Designing a minibinder against endoribonuclease YbeY

The target is endoribonuclease YbeY from Pseudomonadota.

Target sequence: MDNAIEVQLSLDDELVPDGPRITAWVDCALKSVQKRAVSITVRVVTQDEMQNLNVRFRNQNSATNVLSFPSDNFGSQRTGVSGDIVVCSVVVQTEAQEQNKAADAHWAHIIIHGVLHLCGYDHITDAVATDMESLEVLILRQLGFPDPYQLR

Starting binder: MLNDEQMAILDEFIASPDFKAKAKTLSKERQGELKLSLYYLYKKLLDKGIDSKEEVVAAFKRRIANVN

Backbone model:
């Protein structure tokens, strides 16, 4: 059964991965956790947009790299996943540079991170964080990317 | 960005009894995330040519009904 994934880019920026590439990363993450997209939208937004909305709605005076907005019950017994992933391109690019990571590797990690949150994973405790990080590493390896949590 | 009229529609819904009832079940952080989710839902509806207040508010109600 096909995944229903939409990618919305606010800017046609050569440094932002294209829609098919983002879709492939979302597909890989879902397959790895045996989930299916009923309706997932990935939105790439500007820093100004994210910062303005964070101030207005979240009382935060900064942009964040990614936010996930699930549309179904967390921990649902069904394999269907719906929601929105909102990614701030400038923050992701800046983080990649600051962390000395390849831009495409960091983008893939952020997208996968957002998908796992839609699927009900989190890292509130150290034990739960280890499970989620292990899945991220596994998925990234399948896509040909290095482990983002190692310093080598 | 939503324009002023569109933002006013969103703000009106956030102040509505429907939203407030759902918000009481959520942490402050989750409330902010939900508000932001409605903003992006509105943009998605506009991209699809759906811009009437009635249709937008109906979509908002469906979105908050699916959040726990």
């Amino acid at each position: 059964m096909d995944n229903a994934i939409e990618v919305q880019l606010s800017l046609d920026d050569e440094l932002v991965p294209d829609g098919p590439r983002i879709t492939a990363w979302v597909d890989c993450a879902l397959k790895s956790v045996q989930k299916r997209a009923v309706s997932i939208t990935v939105r790439v937004v500007t820093q100004d947009e994210m910062q303005n909305l964070n101030v207005r709605f979240r009382n935060q005076n900064s942009a964040t790299n990614v936010l996930s907005f699930p549309s179904d019950n967390f921990g649902s017994q069904r394999t269907g996943v719906s929601g929105d992933i909102v990614v701030c391109s400038v923050v992701v690019q800046t983080e990649a540079q600051e962390q000395n990571k390849a831009a495409d590797a960091h983008w893939a990690h952020i997208i996968i991170h957002g998908v796992l949150h839609l699927c009900g994973y989190d890292h509130i405790t150290d034990a739960v964080a280890t499970d989620m990080e292990s899945l991220e590493v596994l998925i990234l390896r399948q896509l040909g990317f290095p482990d983002p949590y190692q310093l080598r | 960005m939503l324009n002023d009229e569109q933002m006013a529609i969103l703000d009106e819904f956030i102040a509505s009894p429907d939203f407030k009832a759902k918000a009481k079940t959520l942490s402050k952080e989750r409330q902010g995330e939900l508000k932001l989710s409605l903003y992006y839902l509105y943009k998605k509806l506009l991209d699809k040519g759906i811009d009437s207040k009635e249709e937008v508010v109906a979509a908002f109600k469906r979105r908050i009904a699916n959040v726990n």

All structures and binding outcomes here are computational predictions, and none has been measured.

1. Per the model, the binder substitutions L36I and K48R probably enhance recognition of the target. Both lie in helix 3. Ile36 keeps leucine's contacts with target Leu53, Phe57, Arg58 and Phe69 and also reaches Leu67. Arg48 forms a salt bridge with target Glu6, where lysine had no lasting partner, while binder Tyr39 leaves target Phe57. A closer hydrophobic fit, the new charge pair or both could explain the gain. This design becomes the running best.

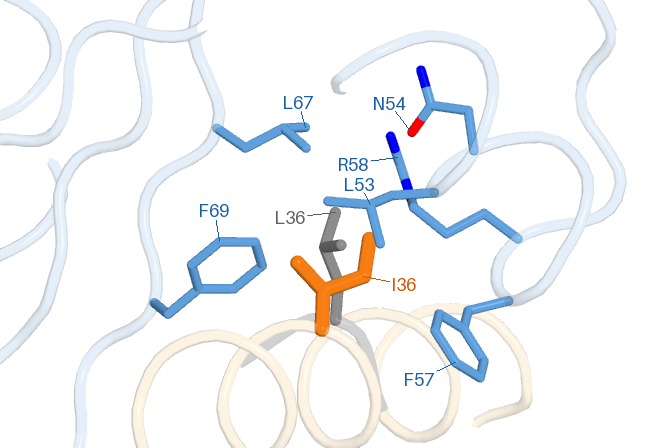
L36I, with the old side chain gray, the new one orange, and target Leu53, Asn54, Phe57, Arg58, Leu67 and Phe69 blue. Throughout, dashed lines are the polar contacts of just the one model drawn; some don't hold up in repeat predictions, and the text doesn't count them.

2. E33A with V67R probably makes a worse binder than the running best. In helix 3, Glu33 only grazes target Phe69, and alanine grazes Phe69 and Arg58. The binder's new loop residue Arg67 brushes target Asn73, where valine had no regular contact. Such faint contacts do not explain the decline, and neither substitution is kept.

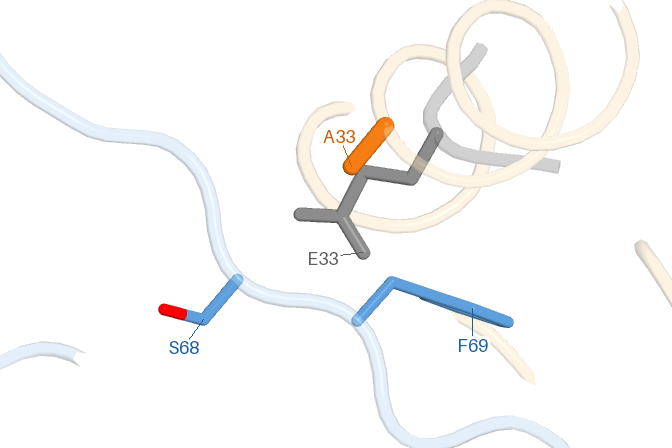
E33A beside target Ser68 and Phe69.

3. The takeaway for L10P, I14T and I36M is that predicted binding deteriorates sharply. The variant cannot be placed reliably on the target. In the running best, Leu10 and Ile14 of helix 1 join Ile36 around target Phe57. Proline tends to break helices and threonine offers less hydrocarbon, so this cluster may come apart, though methionine's share is unknown. The running best stands.

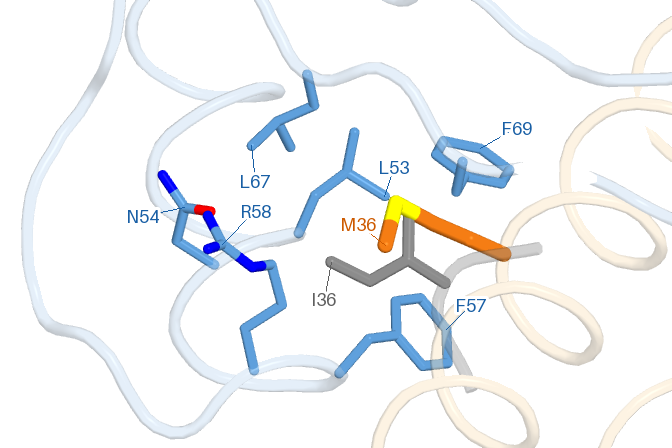
I36M among target Leu53, Phe57, Arg58, Leu67 and Phe69.

4. According to the model, I36Y and R48M greatly impair recognition. Tyr36 retains isoleucine's partners and adds hydrogen bonds to target Asn54, and binder Tyr39 regains target Phe57. Met48, being uncharged, loses the salt bridge to target Glu6. Extra contacts need not mean a better fit: the bulky, polar ring may be costly to bury, and the lost charge pair may add to the cost. Both substitutions are dropped.

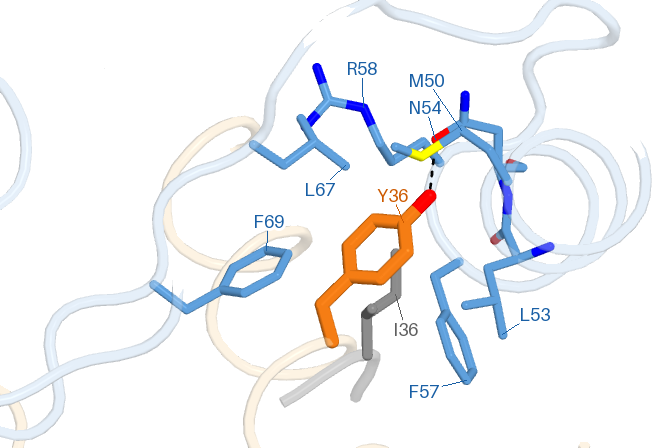
I36Y with target Leu53, Asn54, Phe57, Arg58, Leu67 and Phe69.

5. K35S with K44W is predicted to give a worse binder. In helix 3, Ser35 still touches target Phe57, and Trp44 keeps the hydrogen bond to target Thr41 while resting against Ser39 and Asp84. The hydrogen bond to target Glu49 passes from binder Tyr40 to Tyr39. Lysine may suit the acidic Asp84 better than tryptophan does, and serine may cover Phe57 less well. The pair is set aside.

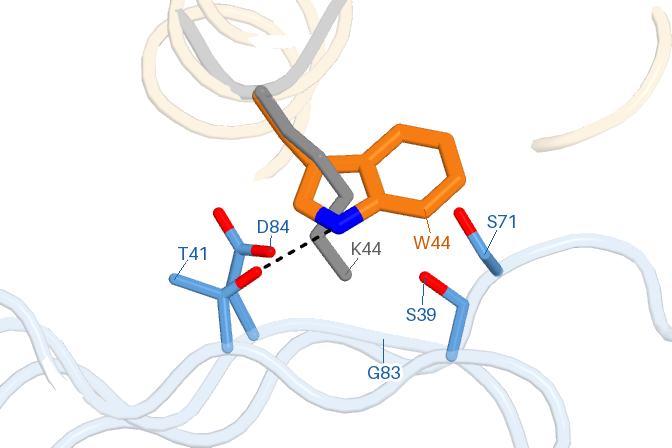
K44W near target Ser39, Thr41 and Asp84, with the old binder laid onto the new pose.

6. For Y40D and D47Y, computed binding falls steeply, and no dependable complex emerges. In the running best, Tyr40 of helix 3 lies against target Arg43, Val45, Glu49, Leu53 and Val86, with hydrogen bonds to Arg43 and Glu49, whereas Asp47 merely skims target Gln8. A short, charged aspartate plausibly suits this largely nonpolar patch poorly, although Tyr47 may contribute too. Neither is retained.

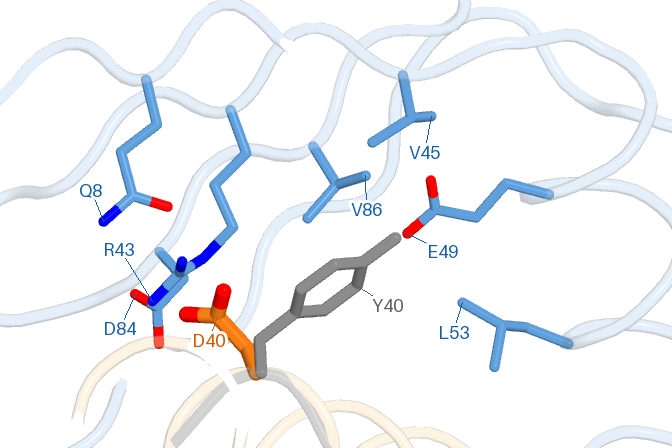
Y40D near target Arg43, Val45, Glu49, Leu53 and Val86, with the variant laid onto the earlier design's pose.

7. The model suggests that E33D, Y40M and K44I severely impair recognition. Asp33 gains a salt bridge to target Arg58, but Met40 loses target Val45, Glu49 and Leu53, and Ile44 touches target Glu6, Gln8 and Thr41 without lysine's hydrogen bond. The binder shifts. Despite new hydrogen bonds elsewhere, its Leu10 and Ile14 leave target Phe57, and its Lys43 loses the salt bridge to target Glu49. These losses seem to outweigh the gains, and the running best stays.

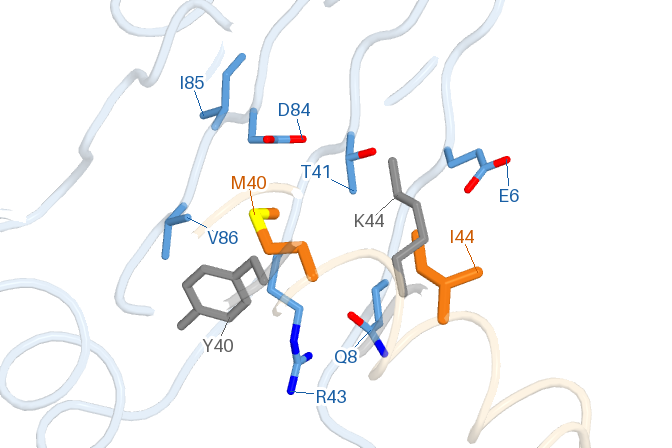
Y40M and K44I with target Glu6, Gln8, Thr41, Arg43, Asp84 and Val86.

8. S37M, Y40F and D51S together are probably a neutral change. Met37 touches target Phe69 as serine did, and binder loop position 51 has no regular partner either way. Phe40 keeps tyrosine's packing but not its hydrogen bonds. Meanwhile, binder Tyr39 bonds to target Glu49, and binder Glu29 and Glu33 pair with target Arg58. The ring at position 40 thus appears more important than its hydroxyl. The running best is unchanged.

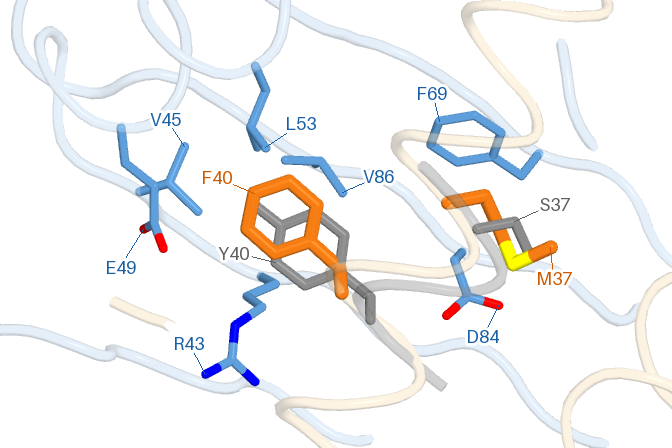
Y40F and S37M with target Arg43, Val45, Glu49, Leu53, Phe69 and Val86.

9. With K35V and I36Y, predicted binding deteriorates badly, leaving no trustworthy bound structure. Binder Lys35 and Ile36 both touch target Phe57 in the running best. Valine is shorter than lysine and less comfortable in a helix, while tyrosine may crowd the pocket that isoleucine fills. This echoes round 4 without isolating either substitution, and both are discarded.

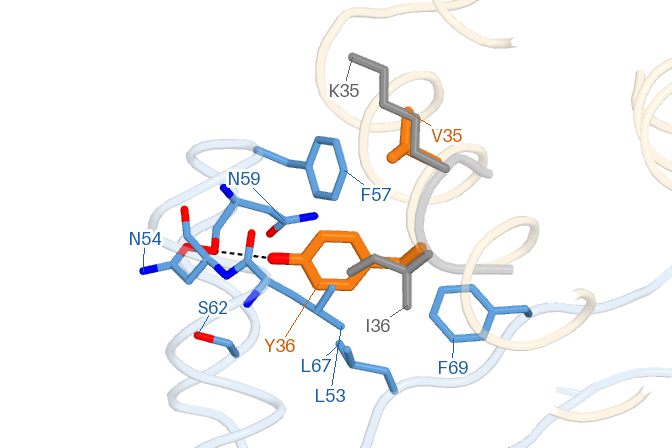
I36Y and K35V beside target Leu53, Asn54, Phe57, Leu67 and Phe69.

10. Per the model, M1Y, M7I and E29L strongly impair recognition. The placement is too uncertain to show new contacts. Beforehand, the binder's terminal Met1 rests on target Glu49, Met7 of helix 1 lies along target Arg56, and Glu29 of helix 3 just reaches target Arg58. Flexible methionines may follow these long side chains better than stiffer replacements do, but the cause is unresolved. Nothing carries forward.

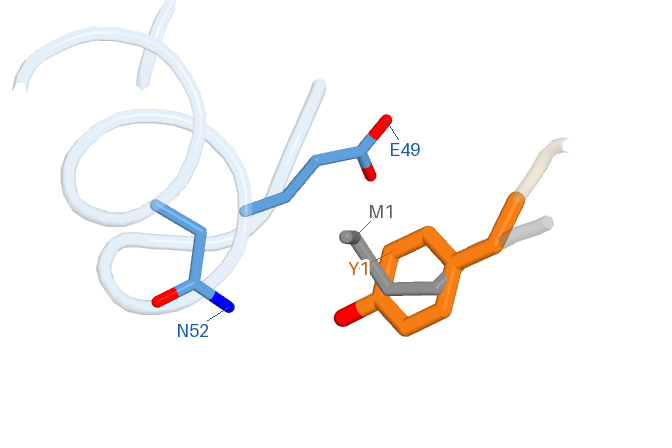
M1Y beside target Glu49 and Asn52.

11. L10G, E29L and R48K give what is expected to be a far worse binder, with no reliable placement. Glycine removes the side chain that met target Phe57 and may loosen helix 1. Leu29 removes a negative charge near target Arg58, while Lys48 keeps the positive charge that paired with target Glu6. Lost cover on Phe57 is a plausible but unproven cause. The running best remains.

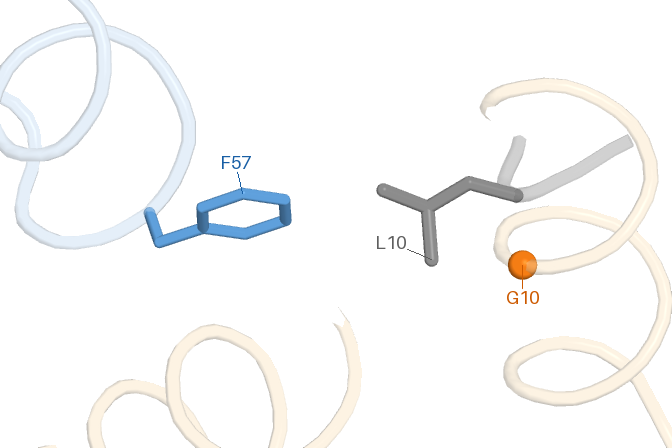
L10G next to target Phe57.

12. The takeaway for D11R, K35V and D47S is a large drop in modelled binding. Asp11 in helix 1 forms a salt bridge with target Arg56, and arginine puts a like charge there instead. Binder Leu10 and Ile14 also lose target Phe57, which would fit repulsion pushing helix 1 away. Val35 still touches Phe57, Ser47 hydrogen-bonds to target Gln8, and binder Glu33 pairs with target Arg58, apparently without compensating. The set is rejected.

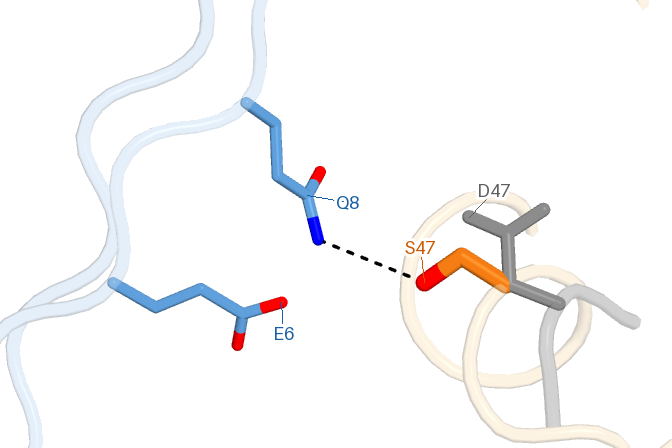
D47S near target Glu6 and Gln8.

13. By the model's estimate, M1Y and M7Y probably impair recognition. Tyr1 still meets target Glu49, and Tyr7 still meets target Arg56, so the contacts alone do not explain the result. Rigid rings may simply conform less well than methionine does. Both methionines stay in the running best.

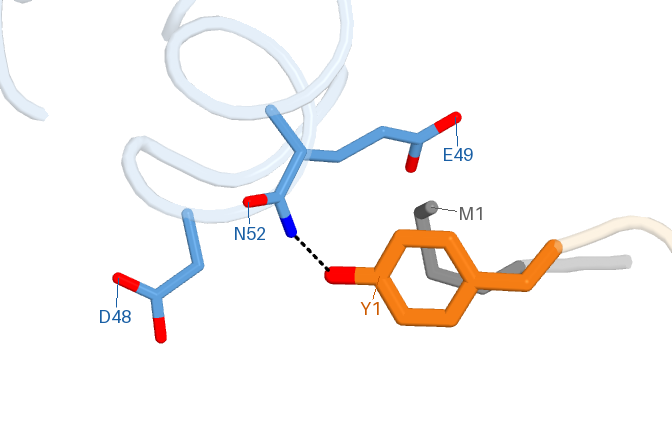
M1Y with target Asp48, Glu49 and Asn52.

14. M7I with D47S is computed to be a worse binder. The shorter, branched Ile7 scarcely reaches target Arg56, and Ser47 loses aspartate's faint contact with target Gln8. Binder Tyr40 also slips off target Val45 and Glu49, although binder Tyr39 regains target Phe57. Looser packing in helices 1 and 3 may be responsible, and the pair is not adopted.

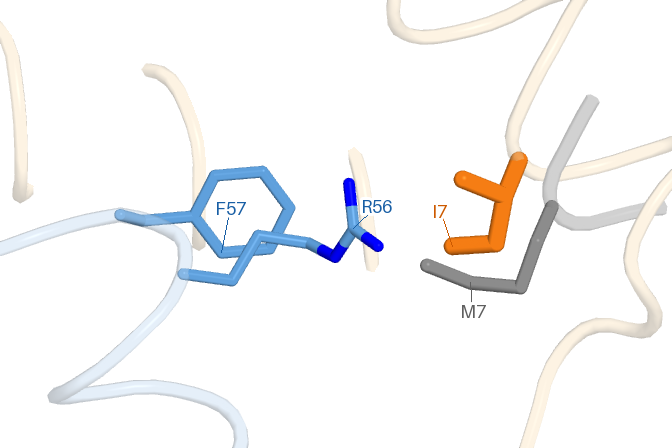
M7I beside target Arg56 and Phe57.

15. For E33L and S37M, predicted binding improves. Where Glu33 only grazed target Phe69, Leu33 settles against Arg58, Leu67 and Phe69, extending the hydrophobic face of helix 3. Met37 maintains contact with Phe69. Binder Tyr39 now hydrogen-bonds to target Glu49, and binder Arg63 to the backbone of target Phe69. Since S37M belonged to the neutral set in round 8, leucine may matter more, though neither is tested alone. Both enter the new running best.

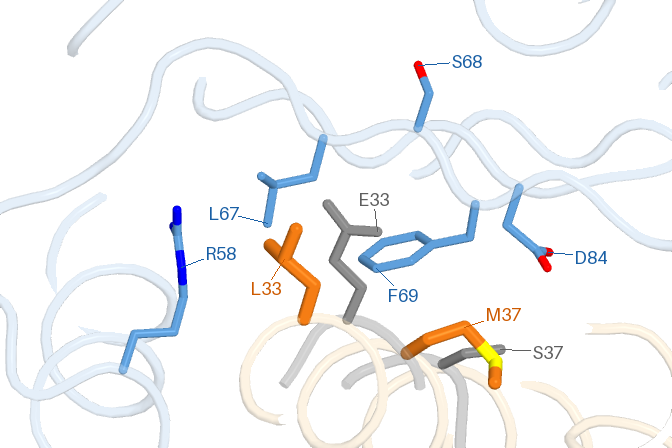
E33L and S37M with target Arg58, Leu67, Ser68, Phe69 and Asp84.

16. The model indicates that A15E, Y40F and L41T probably enhance recognition. Phe40 keeps target Arg43, Val45, Leu53 and Val86 but gives up Glu49, which binder Tyr39 already engages. Binder positions 15 (helix 1) and 41 (helix 3) have no lasting target contact before or after. Binder Met7 gains target Phe57 and binder Asp47 bonds to target Gln8, while binder Leu33 and Arg48 lose target Leu67 and Glu6, respectively. A subtle resettling may explain the gain, which cannot be assigned to one substitution. This becomes the running best.

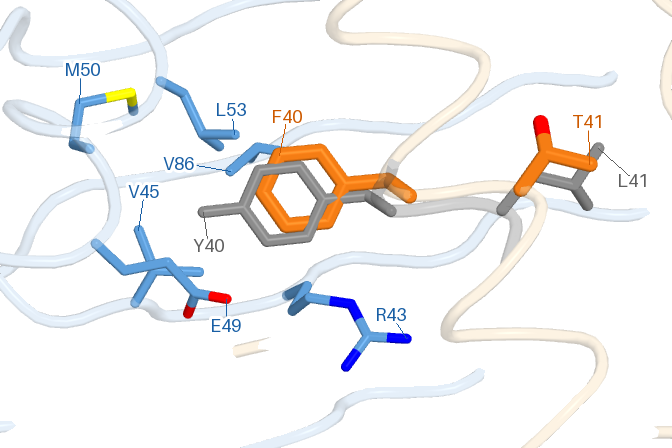
Y40F and L41T near target Arg43, Val45, Glu49, Leu53 and Val86.

17. I14M, E29W and I36Y are predicted to make a far worse binder. Met14 still touches target Phe57, Trp29 loses glutamate's light contact with target Arg58, and binder Leu33 loses Arg58 too. Tyr36 also leaves Arg58, while reaching target Met50 and hydrogen-bonding to Asn54 and Asn59. Every variant carrying Tyr36 fares much worse, which suggests a poor fit, although other substitutions always accompany it. These changes are dropped.

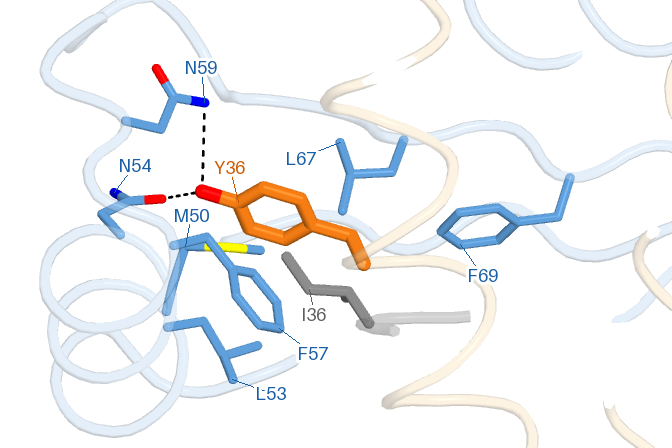
I36Y among target Met50, Leu53, Asn54, Phe57, Asn59, Leu67 and Phe69.

The best design overall comes from round 16 and is predicted to bind far better than the start, with a confidently modelled interface. It carries A15E, E33L, L36I, S37M, Y40F, L41T and K48R.

Final binder: MLNDEQMAILDEFIESPDFKAKAKTLSKERQGLLKIMLYFTYKKLLDRGIDSKEEVVAAFKRRIANVN

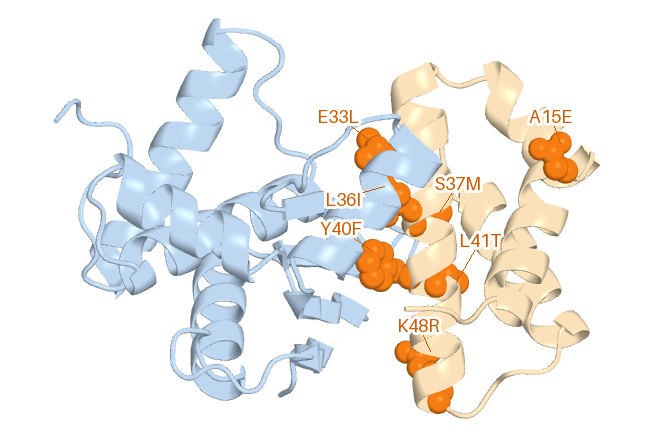
The whole final complex, with the target pale blue, the binder pale orange and the side chains that differ from the start as orange spheres.

Against YbeY, the predictions favor a hydrophobic face on helix 3. Isoleucine at binder position 36 fits among target Leu53, Phe57, Leu67 and Phe69, supported by leucine at 33 and methionine at 37. Position 40 does best with an aromatic ring, phenylalanine or tyrosine, over target Arg43, Val45, Leu53 and Val86. From helix 1, binder Met7, Leu10 and Ile14 supply nonpolar cover for target Phe57.

Around this core, the favored designs match charges and hydrogen bonds: binder Asp11 with target Arg56, binder Tyr39 and Lys43 with target Glu49, binder Lys44 with target Thr41 and Asp84, and binder Asp47 with target Gln8 and Arg43. The salt bridge to target Glu6 appears dispensable.

Because substitutions come in groups, the warnings are inferences. The predictions argue against tyrosine at binder position 36, loss of the ring at 40, proline or glycine at 10, a positive charge at 11, and stiffer replacements for Met1 and Met7. New hydrogen bonds seem a poor trade for a disturbed hydrophobic core.